# Reading a minibinder's interface with a universal stress protein

The target is a nucleotide-binding universal stress protein of the UspA family, from Streptomycetaceae. Its binding site combined a leucine-bearing helix near the N-terminus, an acidic helix, and a proline-rich loop leading into a helical C-terminal stretch.

Target sequence: MNGQGGPGPGRVVVGVSGSLGSLAALRAAAEEARRSGRRLVAVIAWEPPEGEYLYLRHPDPAWAAHWERDARQRLDEAFADAFGGLPTGVEVRKAAVRGRPGPALCTVAHRPDDLLVVGARTRAWRPRARRYVLRHAECPLLTVPAPRAPRGAVRELRRATAQDFALRV

Starting three-helix binder: MEELEKKIDELIEQFKAAAKILEKYGINKEFIDYIVAIIENKEKQKESGELDKEKIERYEKYWKELIELLR

Predicted starting complex, target first:
Amino acid sequence: MNGQGGPGPGRVVVGVSGSLGSLAALRAAAEEARRSGRRLVAVIAWEPPEGEYLYLRHPDPAWAAHWERDARQRLDEAFADAFGGLPTGVEVRKAAVRGRPGPALCTVAHRPDDLLVVGARTRAWRPRARRYVLRHAECPLLTVPAPRAPRGAVRELRRATAQDFALRV
Amino acid sequence: MEELEKKIDELIEQFKAAAKILEKYGINKEFIDYIVAIIENKEKQKESGELDKEKIERYEKYWKELIELLR
Repeated sequence: MNGQGGPGPGRVVVGVSGSLGSLAALRAAAEEARRSGRRLVAVIAWEPPEGEYLYLRHPDPAWAAHWERDARQRLDEAFADAFGGLPTGVEVRKAAVRGRPGPALCTVAHRPDDLLVVGARTRAWRPRARRYVLRHAECPLLTVPAPRAPRGAVRELRRATAQDFALRV
Repeated sequence: MEELEKKIDELIEQFKAAAKILEKYGINKEFIDYIVAIIENKEKQKESGELDKEKIERYEKYWKELIELLR
């Protein structure tokens, strides 16, 4: 299939932090993008570790570039972990956006027909980021929990790991 | 004792056991495929000699998160 997807009316934008919950959100976002014929845009928010205020007192472009590369690498690792590479049948854009998670997500997901996807129990959905997104988002929002397992399955998982690798409590 | 290879082997067995248990209970096929993808990526890294402490720590974190997410 060699057709260039012109931009549809919107994109599926997903926040990626590298946690298992954000990987589940990434997979859900890819499926939604495939189903709706939209591009997938995966966003990782980053800042210099000292924070923007302290960084600006003593700017160091090489230091900032290092942390941008680190963020891009973590985003690549998320795709490797979630899909073994890139998802099939989906046009993907990866974005390392400087800033805090809430503003970064809203900056990218700014079209009314975009869909913003986050994992419900991730850094991108901590109370501060959540308040920011709910106040400023201009598009629909989808939070993605992991599927629940039956209690028998969870109990069996705990028993198997205790028997195989660790002392029992 | 810094026994990274032992931890890697334990993690592989834990994820394989998890995949079998989840499949037995008929958990969503997409989620099972996700667990298998983690195992396959980790096994490839072990074969290529590309494993390092950060990657192992990342997969240990995923295991803890898996149990918490499934609760």

All structures and binding outcomes here were computed, not measured. Each mutant was built on and compared with the best design so far, called the parent.

## Binder helix 3 and the target's C-terminal stretch

For K64P, the predicted binding outlook was positive. Neither lysine nor proline held a steady target contact at this helix 3 position. The binder's Arg71 gained a backbone hydrogen bond to target Arg121, but the contacts did not explain why a usually helix-breaking residue helped. Pro64 was carried forward.

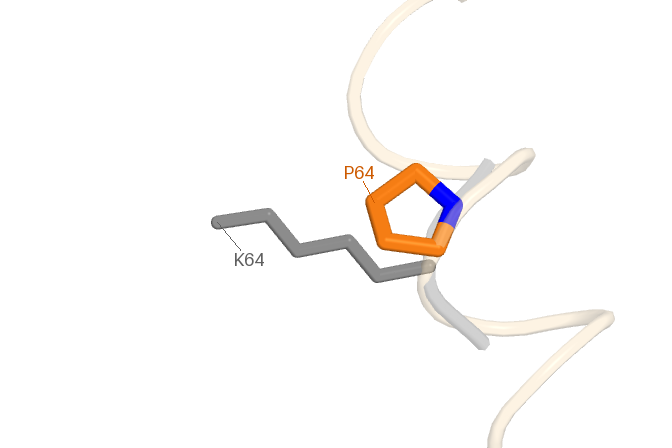
K64P, with the old side chain gray and the new one orange; target residues, blue in other close-ups, were too distant to draw. The close-ups each come from a single predicted structure, whose polar contacts are dashed; only those that persist from model to model count as bonds in the text.

Against the target, the I27L/L66A mutant was predicted to perform far worse than the parent. The binder's Ile27 had rested against target Pro147 and Ala149, and its Leu66 against target Leu20. The mutant could not be placed reliably. Alanine may have left Leu20 poorly covered, though either substitution could have been responsible.

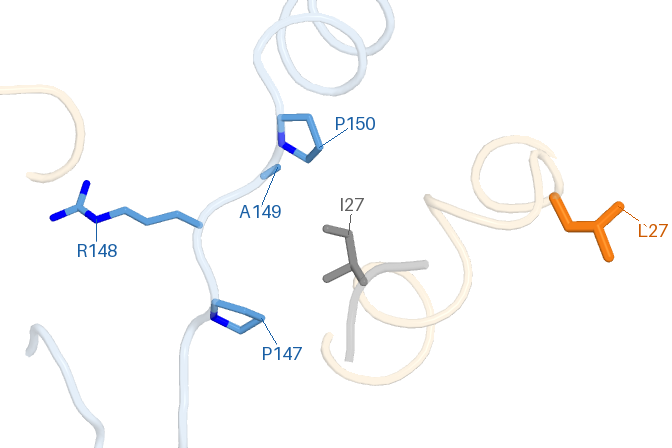
I27L overlaid on the parent's pose, beside target Pro147, Ala149 and Pro150.

Following Q14M and K44R, predicted binding was enhanced, and both were kept. Binder Gln14 had only grazed target Thr161 and Asp164, whereas methionine packed against target Phe165. Binder position 44 had no steady contact either way. A flexible nonpolar chain meeting an aromatic ring was a plausible explanation, but neither substitution was tested alone.

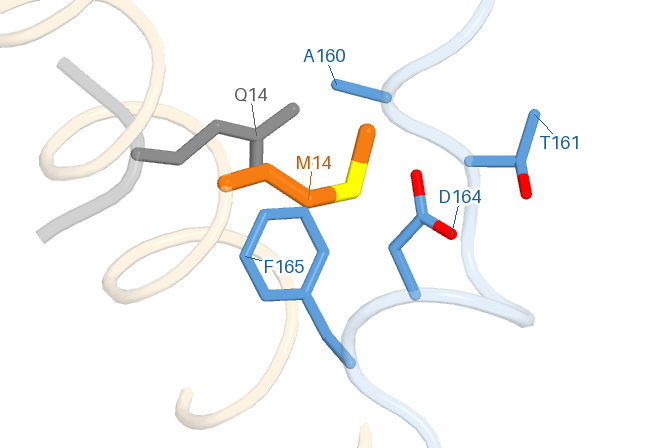
Q14M near target Thr161, Asp164 and Phe165.

For I21Q with E65R, the predicted outlook was strongly negative. Binder Ile21 had touched target Glu156 and Leu157, while binder Glu65 had met target Ser19 and hydrogen-bonded to the backbone of Leu20. No dependable pose emerged. Arginine's side chain cannot accept a hydrogen bond, so that backbone link may have been lost.

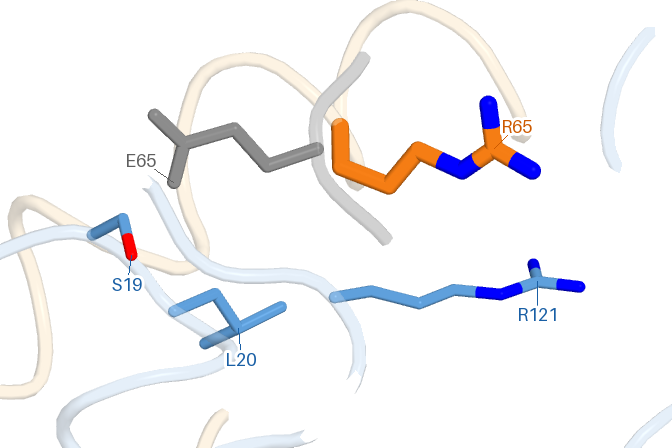
E65R overlaid on the parent's pose, near target Ser19, Leu20 and Arg121.

The M14V/I67M mutant was predicted to bind far worse than the parent. Binder Met14 had contacted target Phe165, and binder Ile67 had lain against target Leu157 and Arg158. Valine might have fallen short of the ring, but with two substitutions and no trustworthy pose, the cause stayed open.

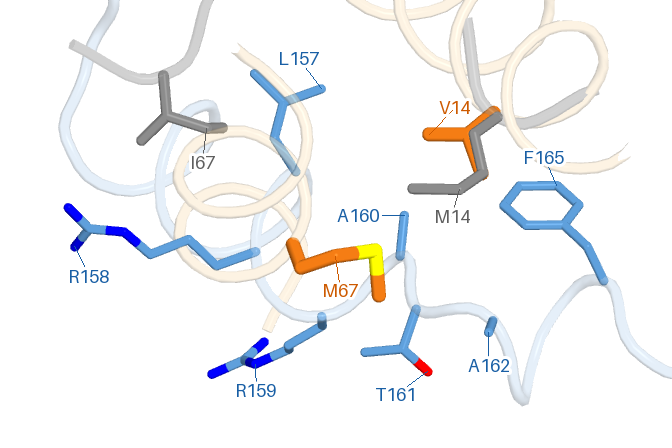
M14V and I67M overlaid on the parent's pose, along target Leu157, Arg158, Thr161 and Phe165.

Following R58W and E65D, predicted binding was sharply reduced. Binder Arg58 had no steady target contact in the parent, and the mutant's placement was uncertain. Aspartate kept the charge of binder Glu65 but was one carbon shorter, perhaps too short to reach the backbone of target Leu20. The bulky tryptophan could also have interfered.

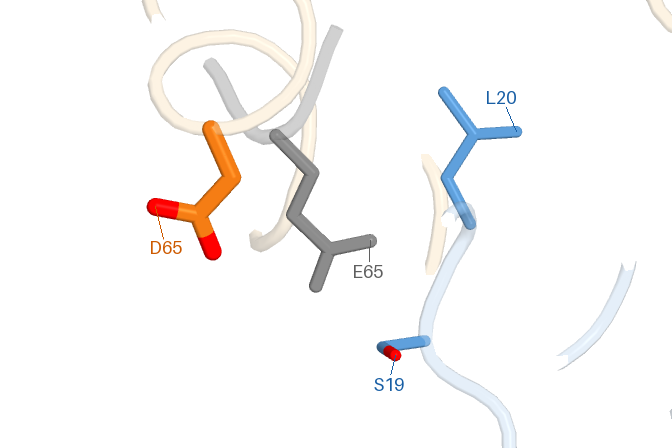
E65D overlaid on the parent's pose, beside target Ser19 and Leu20.

## Binder helices 1 and 2

For Y25V with K42A, the predicted outlook was negative. Binder Tyr25 had hydrogen-bonded to target Glu156; valine offered only nonpolar contact with target Pro150 and Ala153. Alanine removed binder Lys42's salt bridge to target Asp81, although binder Arg58 formed one instead. Binder Lys24 also lost its bridge to Glu156, so poorer pairing with the target's acids was a possible cause.

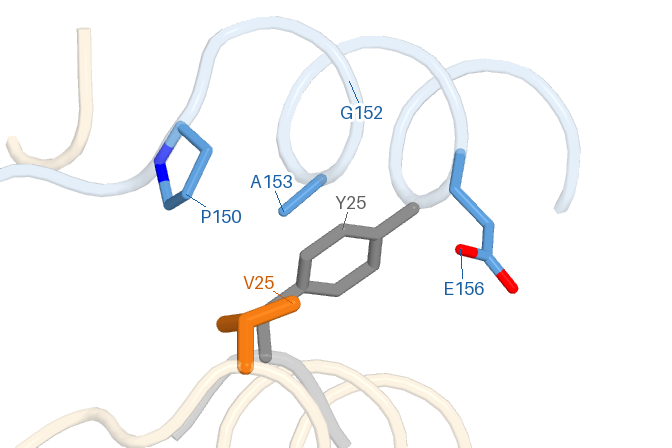
Y25V beside target Pro150, Gly152, Ala153 and Glu156.

Against the target, the Y34L/E65Q mutant was predicted to perform far better than the parent, and replaced it. Binder Leu34 kept tyrosine's packing against target Leu20, Leu23, Ala24 and Arg27 while giving up its hydrogen bonds to the backbone. Binder Gln65 preserved glutamate's contacts, including the bond to target Leu20, without the charge. Binder Ile35 also gained contact with that leucine. This largely nonpolar patch may have preferred less polar partners, though the substitutions' separate contributions were unknown.

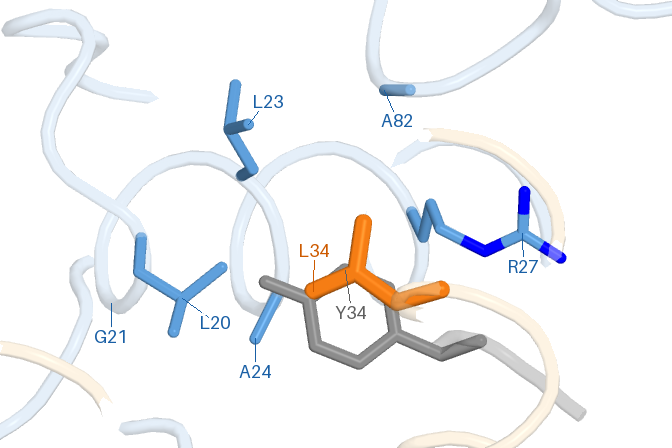
Y34L among target Leu20, Leu23, Ala24 and Arg27.

Following E10D and I21Q, predicted binding was essentially unaltered, and the parent stayed. Binder Glu10 had touched target Phe165 and formed a salt bridge with Arg168; aspartate merely brushed target Leu167. Binder Gln21 still met target Leu157, trading Glu156 for Ala160. This tolerance suggested that E65R had been the more damaging half of the earlier I21Q pair, albeit in a different parent.

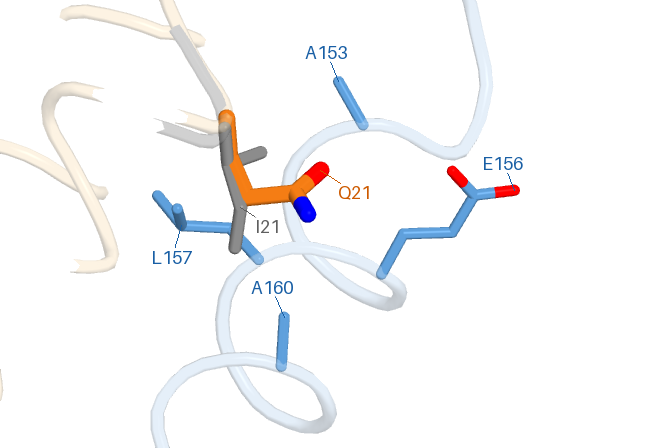
I21Q near target Glu156, Leu157 and Ala160.

For F31L, the predicted outlook was neutral, and it was not kept. Leucine sat against target Pro147 as phenylalanine had, suggesting that this contact did not require an aromatic ring.

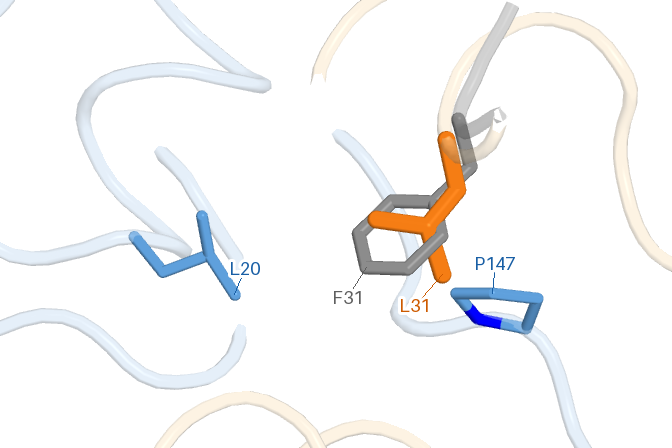
F31L with target Leu20 and Pro147.

## The target's proline-rich loop and surrounding helices

The M14F/L70W mutant was predicted to bind far worse than the parent. Binder Phe14 retained target Phe165 but lost Thr161. Binder Leu70 had touched target Pro147 and Ala149; tryptophan hydrogen-bonded to the Pro147 backbone and also reached target Val154 and Leu157. Meanwhile, binder Glu68 lost its backbone hydrogen bond to target Arg121. Despite the new contacts, the added bulk may have displaced neighbors.

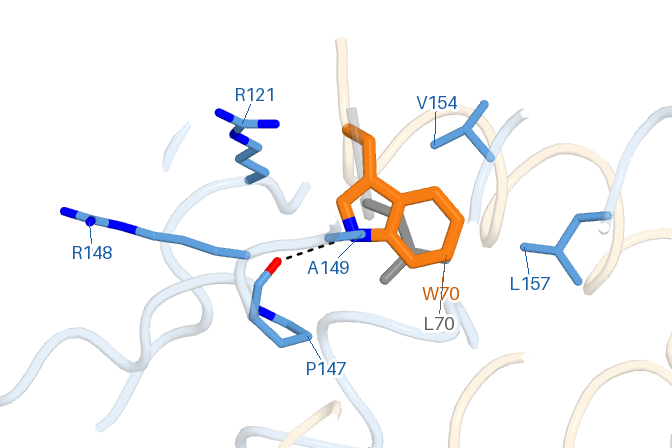
L70W among target Arg121, Pro147, Ala149, Val154 and Leu157.

Following I21F and D33W, predicted binding was greatly reduced. Binder Ile21 had leaned on target Glu156 and Leu157, while binder Asp33 had scarcely reached target Arg27. Crowding by the larger rings was conceivable, but there was no reliable pose to show it.

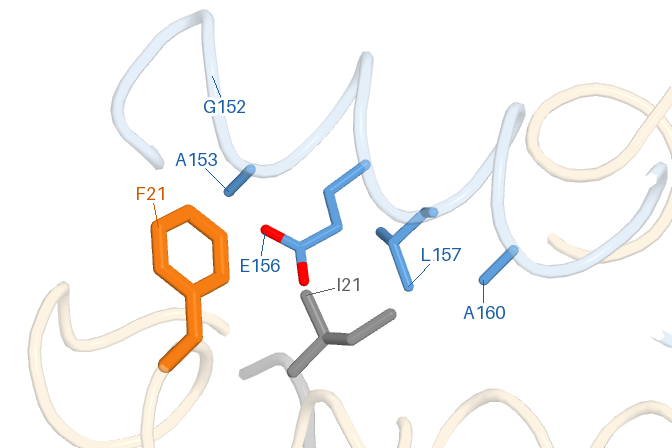
I21F overlaid on the parent's pose, near target Ala153, Glu156 and Leu157.

For Q45K, the predicted outlook was strongly negative. Binder Gln45 had hydrogen-bonded to target Glu77, whereas lysine found no steady partner despite its complementary charge. The salt bridge to target Asp81 also passed from binder Lys42 to Arg58. This single substitution suggested that hydrogen-bond geometry mattered more here than added positive charge.

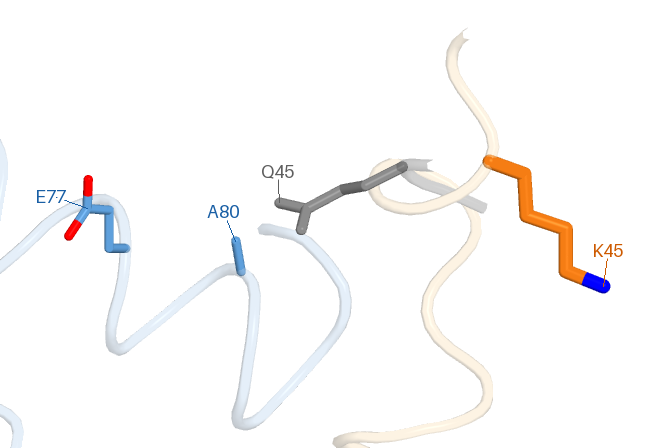
Q45K beside target Glu77 and Ala80.

Against the target, the L34M/Y62G mutant was predicted to perform far worse than the parent. Binder Met34 kept leucine's partners. Glycine, however, erased binder Tyr62's packing against target Leu20 and Leu23 and its hydrogen bond to target Asp81. Losing this link between two target helices was the likelier cause, and glycine also tends to destabilize helices.

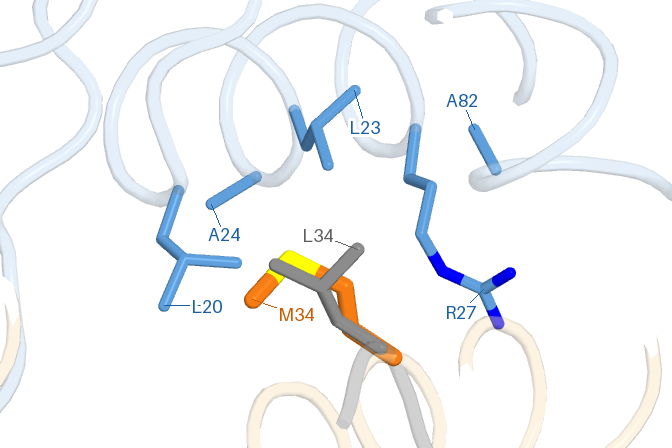
L34M among target Leu20, Leu23, Ala24 and Arg27.

Following Y25L and L69P, predicted binding fell steeply. Binder Leu25 touched only target Ala153, losing tyrosine's hydrogen bond to Glu156. Binder Leu69 had contacted target Leu20, Gly21 and Arg121; proline instead made just a backbone hydrogen bond to target Arg148. Either loss could have mattered.

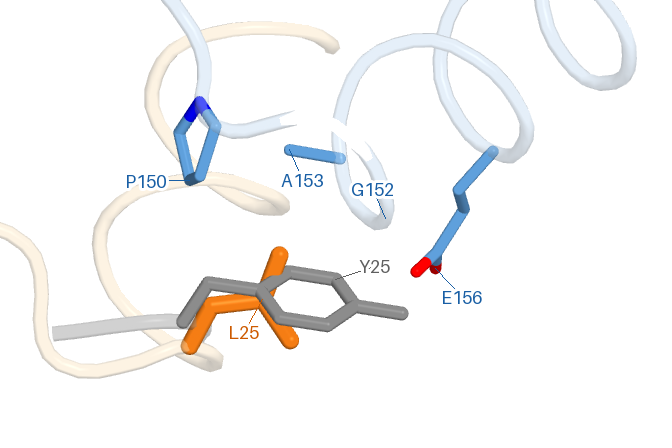
Y25L beside target Pro150, Gly152, Ala153 and Glu156.

For L22Y with F31P, the predicted outlook was strongly negative. Binder Leu22 had only skimmed target Leu157, and binder Phe31 had covered target Pro147. The mutant had no convincing pose. Since leucine had been tolerated at position 31, proline may have distorted helix 2, though the tyrosine could not be excluded.

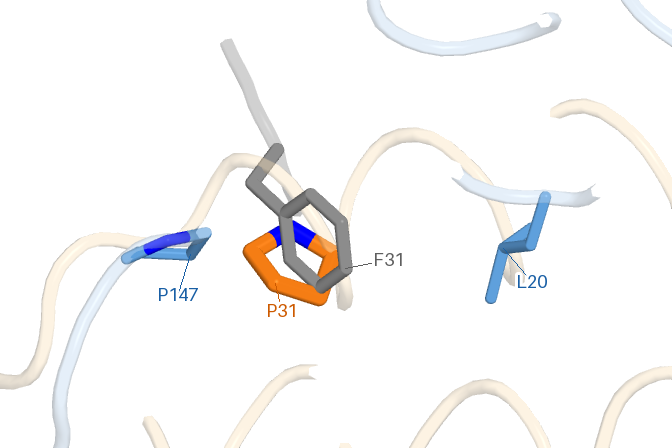
F31P overlaid on the parent's pose, with target Leu20 and Pro147.

## The whole interface

The best design carried Q14M, Y34L, K44R, K64P and E65Q, and was predicted to bind far better than the start, with a confidently modelled interface.

Final sequence: MEELEKKIDELIEMFKAAAKILEKYGINKEFIDLIVAIIENKERQKESGELDKEKIERYEKYWPQLIELLR

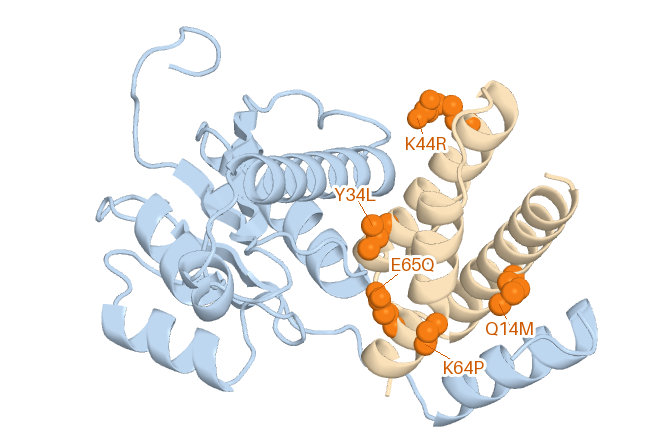
The final complex, with the target pale blue, the binder pale orange and the substituted side chains as orange spheres.

The predictions favored nonpolar coverage of target Leu20 and Leu23, supplied by binder Leu34, Ile35, Ile38, Tyr62, Leu66 and Leu69. Along the target's proline-rich loop and C-terminal stretch, they favored moderately sized nonpolar side chains such as binder Met14, Ile27, Ile67 and Leu70. Binder position 31 accepted phenylalanine or leucine, and position 21 isoleucine or glutamine.

Around that packing, they favored well-placed hydrogen bonds: binder Tyr25 to target Glu156, binder Gln45 to target Glu77, binder Tyr62 to target Asp81, and binder Gln65 to the backbone of target Leu20.

The clearest thing to avoid in the binder was lysine at 45. Paired substitutions also argued, less directly, against shrinking positions 25, 62 or 66, adding aromatic bulk at 14, 21 or 70, and placing arginine or aspartate at 65. Proline depended on location: it was favored at 64, which made no steady target contact, but appeared in much weaker predicted binders at the contact positions 31 and 69.